# Designing a minibinder against a Crinkler protein

The target is a Crinkler (CRN) family protein from the Peronosporaceae, possibly a single domain of it. Its binding site spans a helix, several largely hydrophobic strands and loops that carry charged side chains.

Target sequence: MVVLGPSFSGKNNLCMFILKHSPHELYEYLREKLEGFITFADPDSPPKVDQVRHTPLSSNKPELVIIDDYSNDKLLQKIIFSHYYTRGRHLKLSTIFPSHSYFATDKMIRLNLEYVAILKANSKRDLHMVVKDFNIKGVDERSIVYYYNKATERKGQMLFVDSVKGQIRYNFDRPIDIEQ

Starting binder, 94 residues: GKYNTITPNPNDSDIVTAYYAGDEEGEEVEKSDLWDEVDEDDEESIISMGGILANSIKSNFRKLAEASDDDAESITMSIIMLLIFLLQVLQMAQ

In silico complex, binder last:
């Protein structure tokens, strides 16, 4: 599952990657190819949310942050990464937190989500928790499983949950018609 | 040939526009067709898709730097979509 905090549009210039474990050579390729557009934080000492920006807040430029492979680090989620969600809007930061389980994601992060992109759900419990937290009209524990299965039938697709608009989608754009 | 970049369609995320290197016009392809070429047991296929995504992210950051305020939202969404695709590829590389 991929959990998204506040989403900002505008001329963003930079994305910070905070990767707990990234030995795959694809990450080294990205570092080289995207030099000048992405940066990598120290995984053992990730920045506090007010230390993330590459440009002054007065520039009004939104910036992106990806925090990957920290779903098992409850302490860092609580003391550092939750603030990316509770204070990120003021700092014009859009944060993407990939997690293997919605349940493993810190409660303060879950309470401040705008979106959940469900690429692969490990259990019905995770889908049920998303329904409970987002309270989408016409969607319950049974129907979310149906919509998830339909939305993820083809490779590379996802069920997208939008708490701002109160709807679910196939991928980012196609609203699911809710019946009965 | 191989595609050099892809651009997600923010109005239809099942479709991407794929470009060969040096081409100014792209082809609309289904995202699922591109993903069918990625095999978790084939490291070369993973690196190849990662390369296309890296080129595409870089291209969209460059476009964003020059974009009008009206275009910036669409380009930002494309970058987020490309980053999520990249995370899917990285997950397969586990």
């Amino acid at each position: 599952m991929v959990v998204l905090g506040p989403s900002f549009s505008g001329k963003n210039n930079l994305c910070m990657f905070i990767l707990k474990h990234s030995p795959h050579e694809l990450y080294e390729y990205l570092r080289e190819k995207l030099e000048g557009f992405i940066t990598f934080a120290d995984p053992d000492s990730p920045p506090k949310v007010d230390q993330v920006r590459h440009t002054p807040l007065s520039s009004n430029k939104p910036e992106l942050v990806i925090i990957d492979d920290y779903s098992n680090d409850k302490l860092l989620q609580k003391i550092i990464f939750s603030h990316y969600y509770t204070r990120g809007r003021h700092l014009k930061l859009s944060t993407i937190f990939p997690s293997h389980s919605y349940f493993a994601t810190d409660k303060m992060i879950r309470l401040n989500l705008e979106y959940v992109a469900i690429l692969k759900a490990n259990s019905k419990r995770d889908l049920h928790m998303v329904v409970k937290d987002f309270n989408i009209k016409g969607v319950d524990e049974r129907s979310i499983v149906y919509y998830y299965n339909k939305a993820t039938e083809r490779k590379g697709q996802m069920l997208f949950v939008d708490s701002v608009k109160g709807q679910i989608r196939y991928n980012f754009d196609r609203p699911i018609d809710i019946e009965q | 040939g191989k595609y050099n970049t892809i651009t997600p369609n923010p109005n239809d995320s099942d479709i991407v526009t794929a470009y060969y290197a040096g081409d100014e016009e792209g082809e609309e392809v289904e995202k699922s067709d591109l993903w069918d070429e990625v095999d978790e047991d084939d490291e070369e296929s993973i690196i190849s898709m990662g390369g296309i995504l890296a080129n595409s992210i870089k291209s969209n950051f460059r476009k964003l730097a020059e974009a009008s305020d009206d275009d910036a939202e669409s380009i930002t969404m494309s970058i987020i979509m490309l980053l999520i695709f990249l995370l899917q590829v990285l997950q397969m590389a586990q």

Binder helix 2 lies along the target helix running from E25 to L34, and helix 3 covers the strands. Helix 1 meets the target loop from R154 to Q157, while an early binder loop reaches target N171 and D173.

All structures and binding effects here are computed, not measured, and may be mistaken. Each mutant changes the binder and is compared with the baseline, the best design so far.

## Helix 2 and its surroundings

Q: What does I46L/I47K do?

A: Predicted binding is improved. Both isoleucines only graze the target. L46 remains peripheral, but K47 rests against target E25 and forms a salt bridge with it. That charge pairing is the likeliest benefit, though it is not tested alone. Both mutations enter the baseline.

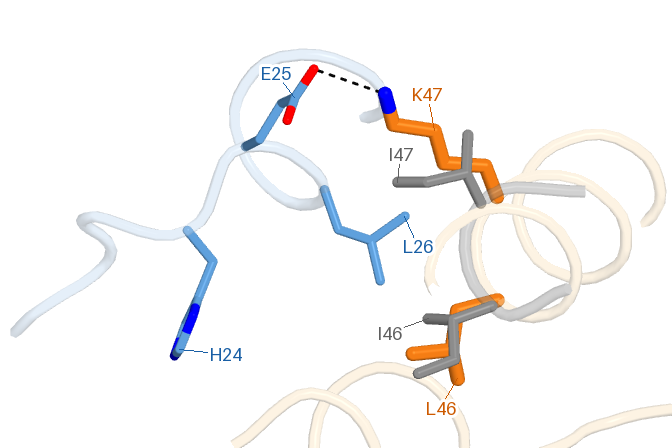
I46L/I47K beside target H24, E25 and L26, with old side chains gray, new ones orange and target residues blue. These views use one predicted model apiece and draw its polar contacts as dashes; the description keeps to bonds found in a majority of the models.

Q: How does F61N/M81W/F85V fare?

A: It is expected to reduce affinity. Position 61 still touches target F37, and 81 still touches target F172, but V85 loses the phenylalanine's contact with F172. Giving up two aromatic rings may weaken hydrophobic packing. The baseline stays.

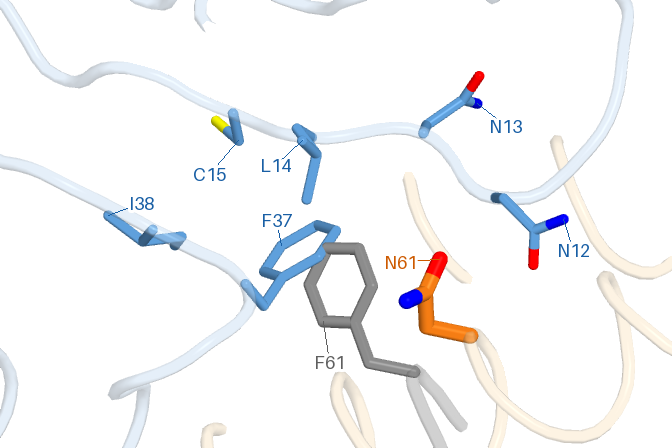
F61N near target N13, L14 and F37.

Q: What about S13H/L46G/R62E?

A: Predicted binding is sharply reduced. S13 hydrogen-bonds to target D173 and sits against F172, whereas the bulkier histidine trades these for contact with target N171. Positions 46 and 62 keep their partners, although glycine could destabilize helix 2. None is kept.

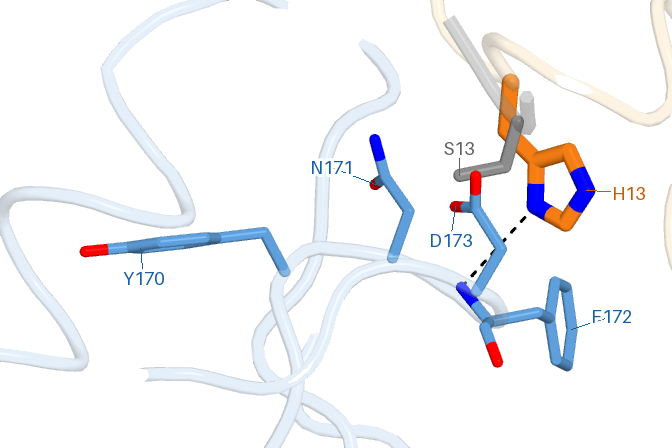
S13H beside target N171, F172 and D173.

Q: What follows from K47L/Q91L/Q94N?

A: The set is predicted to be damaging and is dropped. L47 reaches target L26 but cannot form the salt bridge to E25. Positions 91 and 94 touch the target only lightly before and after, so the lost charge pair is the likelier cause.

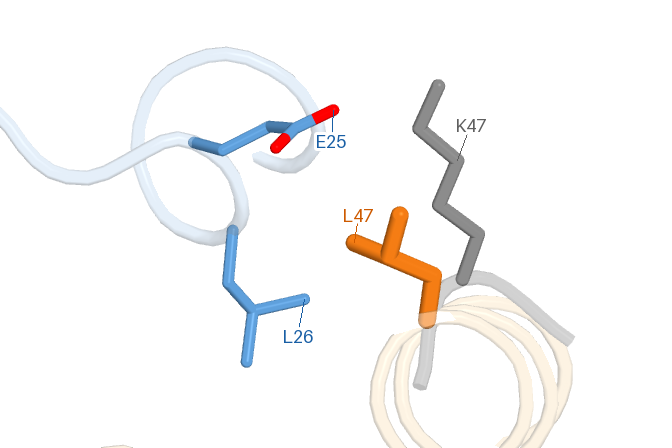
K47L with target E25 and L26.

## Helix 1 and the loop contacts

Q: How does W35F/F61I compare with the baseline?

A: Predicted binding is reduced. Like the tryptophan, F35 lies against target K155 and G156, and it adds a backbone hydrogen bond to K155. I61 retains target F37. These contacts do not explain the decline, and the baseline stands.

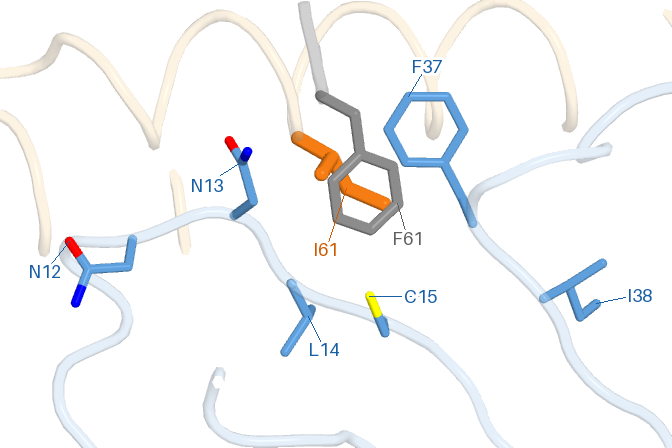
F61I near target N13, L14 and F37.

Q: And D12N/S32T/W35F?

A: This combination is expected to enhance affinity. N12 gives up a backbone hydrogen bond to target D173 but removes a negative charge beside it. T32 keeps the hydrogen bond to target R154 and adds contact with Q157, while F35 preserves the ring's packing. Less repulsion and a snugger fit may both contribute. All three are carried forward.

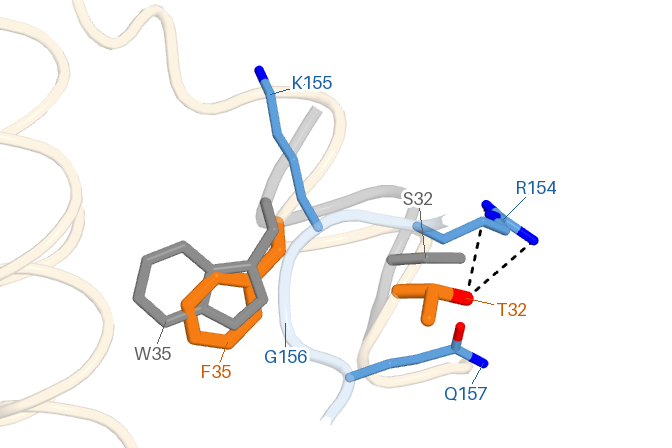
S32T/W35F against target R154, K155, G156 and Q157.

Q: What happens with T32K/I84Q/M92F?

A: Predicted binding falls steeply, and the pose shifts. K32 loses target R154 and Q157, plausibly through repulsion from the arginine. Polar Q84 gives up hydrophobic contacts with target M158 and F172, and F92 loses target K155. The mutant is discarded.

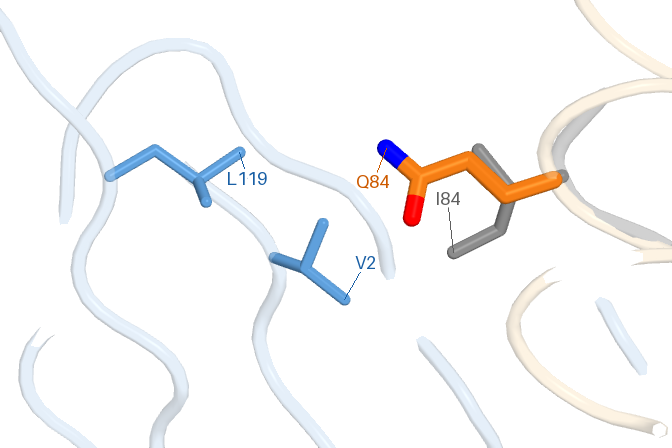
I84Q near target V2 and L119, with the old binder laid onto the new pose.

Q: What is the effect of V38I/E43A/D69E?

A: It is expected to lower affinity. A43 removes a like charge beside target E25 but also most of the packing there, which may offset the relief. I38 keeps its backbone hydrogen bond to target K155, and E69 merely brushes target K11. The baseline holds.

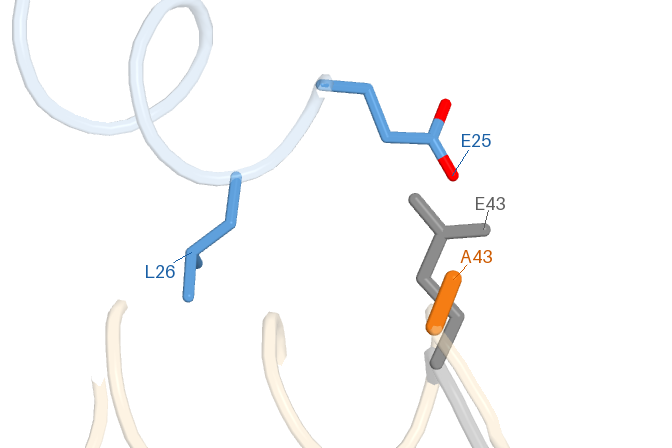
E43A beside target E25 and L26.

Q: Where does F35K/Q88T/V89S lead?

A: It is predicted to be highly damaging and is set aside. K35 loses target K155 and G156, perhaps because a positive charge suits that basic loop poorly. The shorter T88 no longer hydrogen-bonds to the backbone of target G156, and S89 loses a faint contact with target L26.

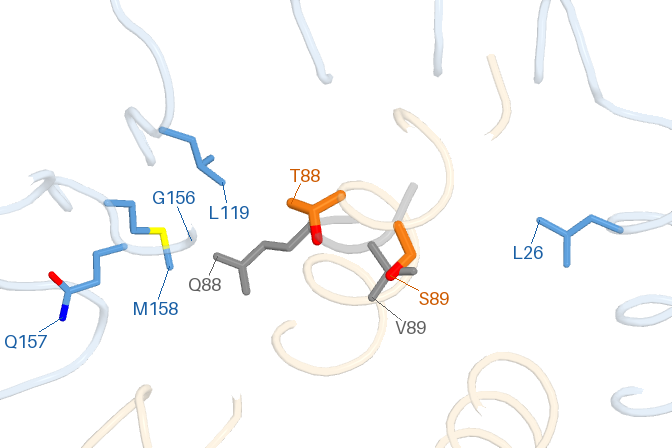
Q88T/V89S with target L26, L119 and G156.

Q: How does D14E/E73Y/Q94H turn out?

A: Predicted binding is greatly reduced, and the binder sits in a different pose. D14 has a hydrogen bond to target N171 and a salt bridge to R174. E14 has neither, hinting that length matters as well as charge. Y73 bonds to target Y115 and H94 swaps target H100 for P23, but the movement obscures cause and effect. None is retained.

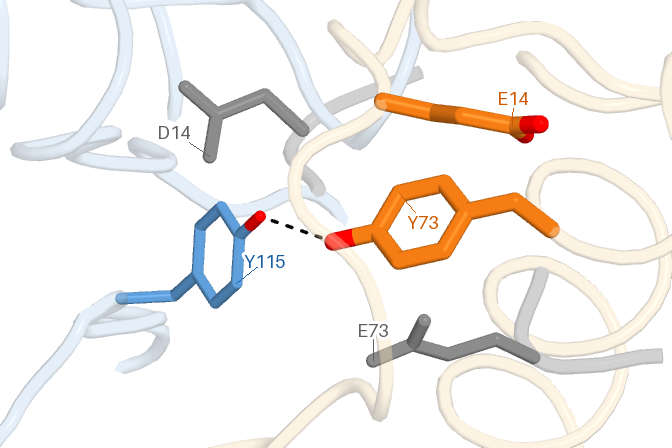
D14E/E73Y and target Y115, with the old binder laid onto the new pose.

## Along the target helix and across the strands

Q: What does T32S/E43M/F61I bring?

A: It is predicted to be advantageous. M43 removes the like charge near target E25 and, unlike alanine, fits against both E25 and L26. I61 touches target M16 as well as F37, and S32 keeps its hydrogen bond to target R154. A long, uncharged side chain at 43 is a plausible contributor, though nothing isolates it. This becomes the baseline.

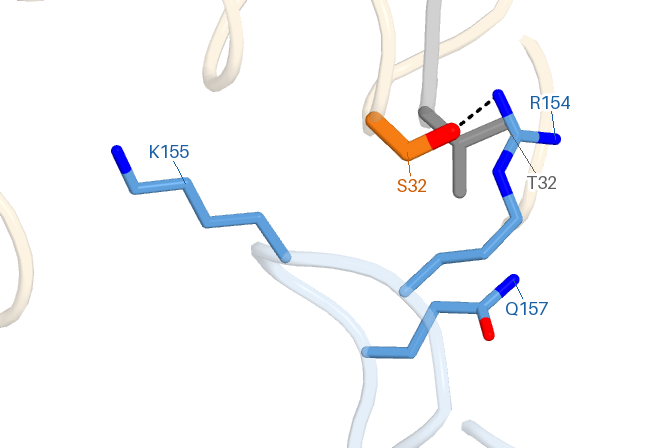
T32S beside target R154, K155 and Q157.

Q: What about K47R/T76R/V89I?

A: Expected affinity drops sharply. R47 preserves the salt bridge to target E25, R76 adds hydrogen bonds to the backbone of target S9 and G10, and I89 stays marginal. These local contacts do not explain the drop. Elsewhere, however, S13 loses target F172 and D33 loses its salt bridge to target R154. The baseline remains.

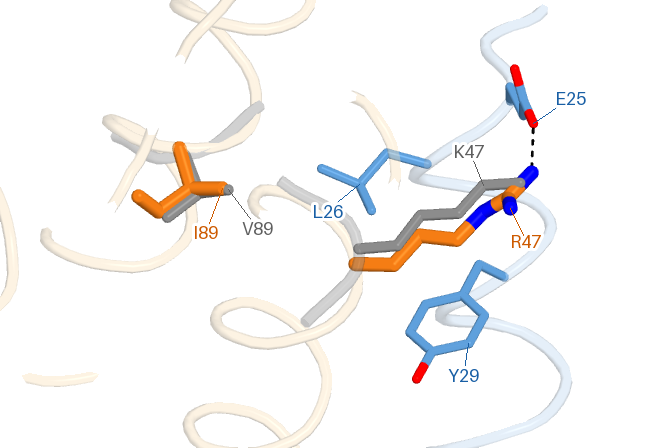
K47R/V89I with target E25, L26 and Y29.

Q: How does F35E/D69Y fare?

A: Predicted binding is much reduced, with a shifted pose. E35 loses the ring's contacts with target K155 and G156, while position 69 has no stable partner either way. Since lysine also loses these contacts, the loop appears to favor a flat aromatic surface over either charge. Neither mutation is kept.

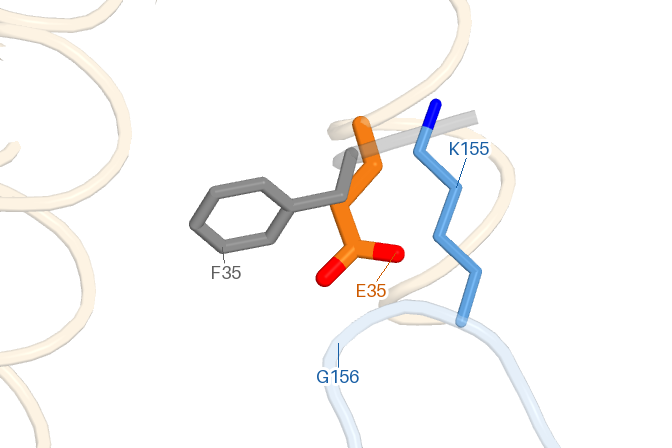
F35E beside target K155 and G156.

Q: What comes of F35Q/L64V/I84V?

A: It is predicted to be severely damaging, and the pose again moves. Q35 only skims target K155, binder V64 loses target L14, and V84 exchanges target V3 and F172 for M1. Less hydrophobic bulk at these sites probably loosens the fit. The mutant is dropped.

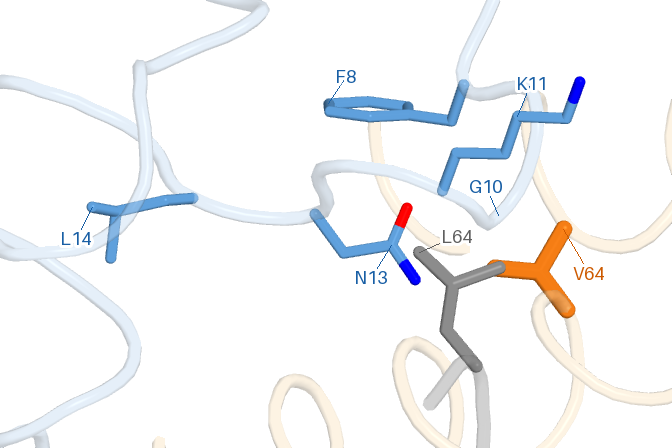
Binder L64V among target F8, G10, N13 and L14.

Q: And N12K/L83Y/L87M?

A: Predicted binding is reduced, so the baseline stays. K12 forms no salt bridge with nearby target D173. Y83 gains neighbors but loses target M16, and M87 keeps target I66 and P98 while losing M1 and D68. Leucine's shape may suit this mostly nonpolar surface better.

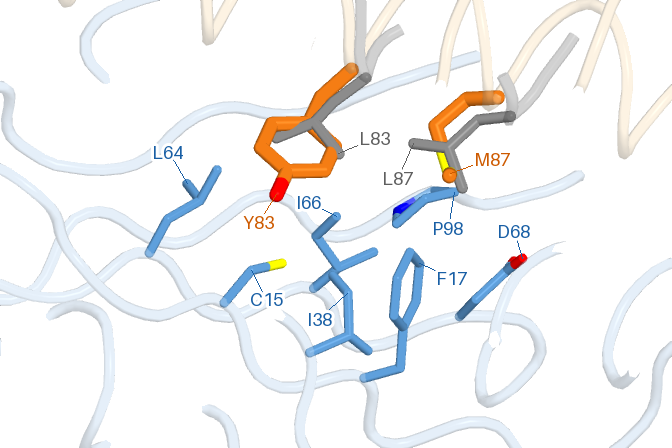
L83Y/L87M with target C15, I38, L64, I66, D68 and P98.

## Charged patches at target E25 and R154

Q: What does N4D/K47I/I61A do?

A: It is expected to reduce affinity. I47 still lies against target E25 and Y29 but forfeits the salt bridge, and the small A61 no longer reaches target M16. Either loss could matter, while position 4 stays off the interface. None carries forward.

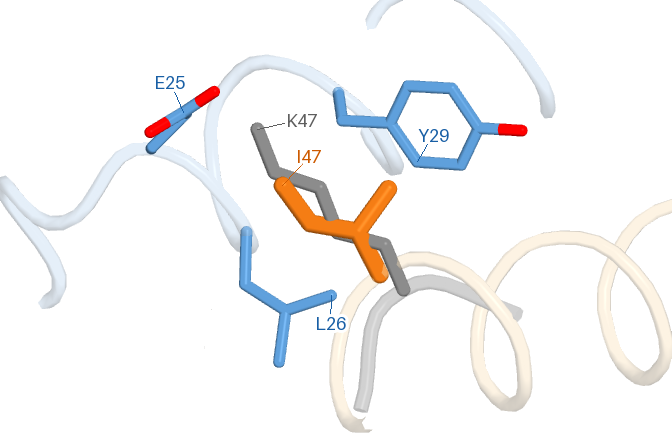
K47I beside target E25, L26 and Y29.

Q: How does S32D/M43E/K47I compare?

A: Predicted binding is strongly reduced. D32 gains a salt bridge to target R154, but E43 restores the like charge beside target E25 just as I47 removes the complementary one. The combined cost there may outweigh the new pairing. The baseline is unchanged.

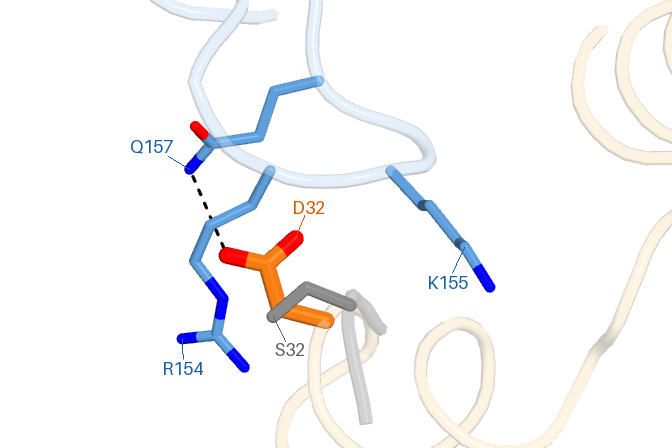
S32D with target R154, K155 and Q157.

Q: What happens with S32D/L46K?

A: The pair is predicted to be very damaging and is not adopted. Here D32 loses serine's hydrogen bond to target R154 without forming a salt bridge. K46 still touches target L26 but brings a charge to a hydrophobic contact. Both may contribute, and binder D33 also loses its salt bridge to R154.

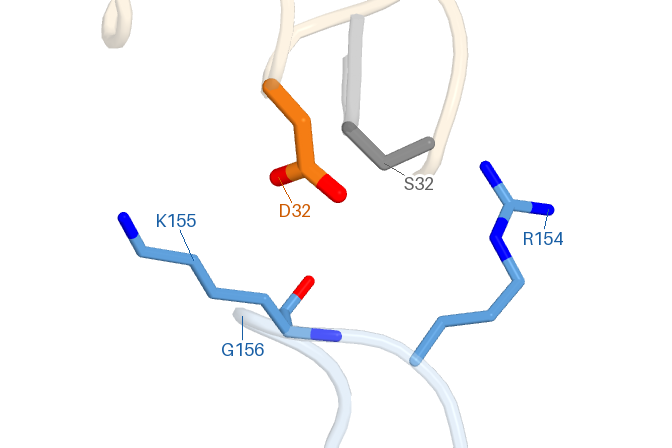
S32D with target R154, K155 and G156.

## The whole interface

The best design is the baseline reached with T32S/E43M/F61I, and its predicted binding is greatly improved over the start, with a confidently modelled interface. Position 32 is serine again, so the net change is D12N/W35F/E43M/I46L/I47K/F61I.

Final sequence: GKYNTITPNPNNSDIVTAYYAGDEEGEEVEKSDLFDEVDEDDMESLKSMGGILANSIKSNIRKLAEASDDDAESITMSIIMLLIFLLQVLQMAQ

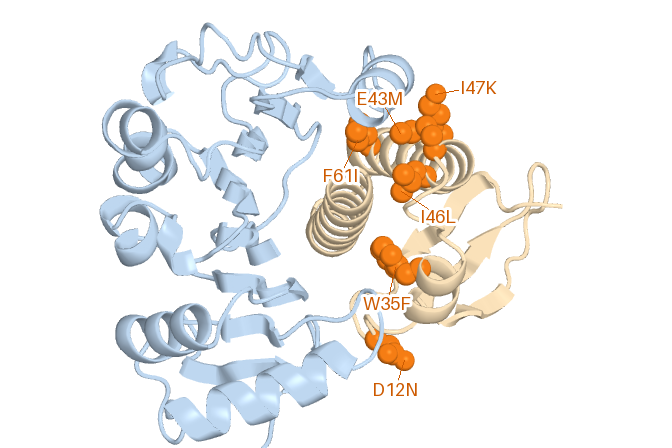
The final complex, with the target pale blue, the binder pale orange and side chains that differ from the start as orange spheres.

Because every mutant combines mutations, single-position preferences are inferences. Context matters too: W35F/F61I reduces predicted binding as a pair, yet each belongs to a later improvement.

The predictions favor a hydrophobic center. On the binder, that means I61 against target M16 and F37, L64 against target L14, and L83, I84 and L87 over the strands. Around target E25 and L26, they favor lysine at 47 for the salt bridge, with nonpolar M43 and L46 alongside.

At the target's loops, they favor an aromatic ring at binder position 35, serine or threonine at 32 to hydrogen-bond with target R154, and a neutral residue at 12. The short polar side chains of binder S13 and D14 hold the target stretch from N171 to R174.

The predictions argue against an acid at 43 or 32, a hydrophobic residue at 47, a charged or polar replacement for the ring at 35, longer side chains at 13 and 14, and a smaller or polar one at 84. They also favor preserving the loop contacts over adding new bonds elsewhere, since many of the largest predicted losses coincide with binder S13 leaving target F172.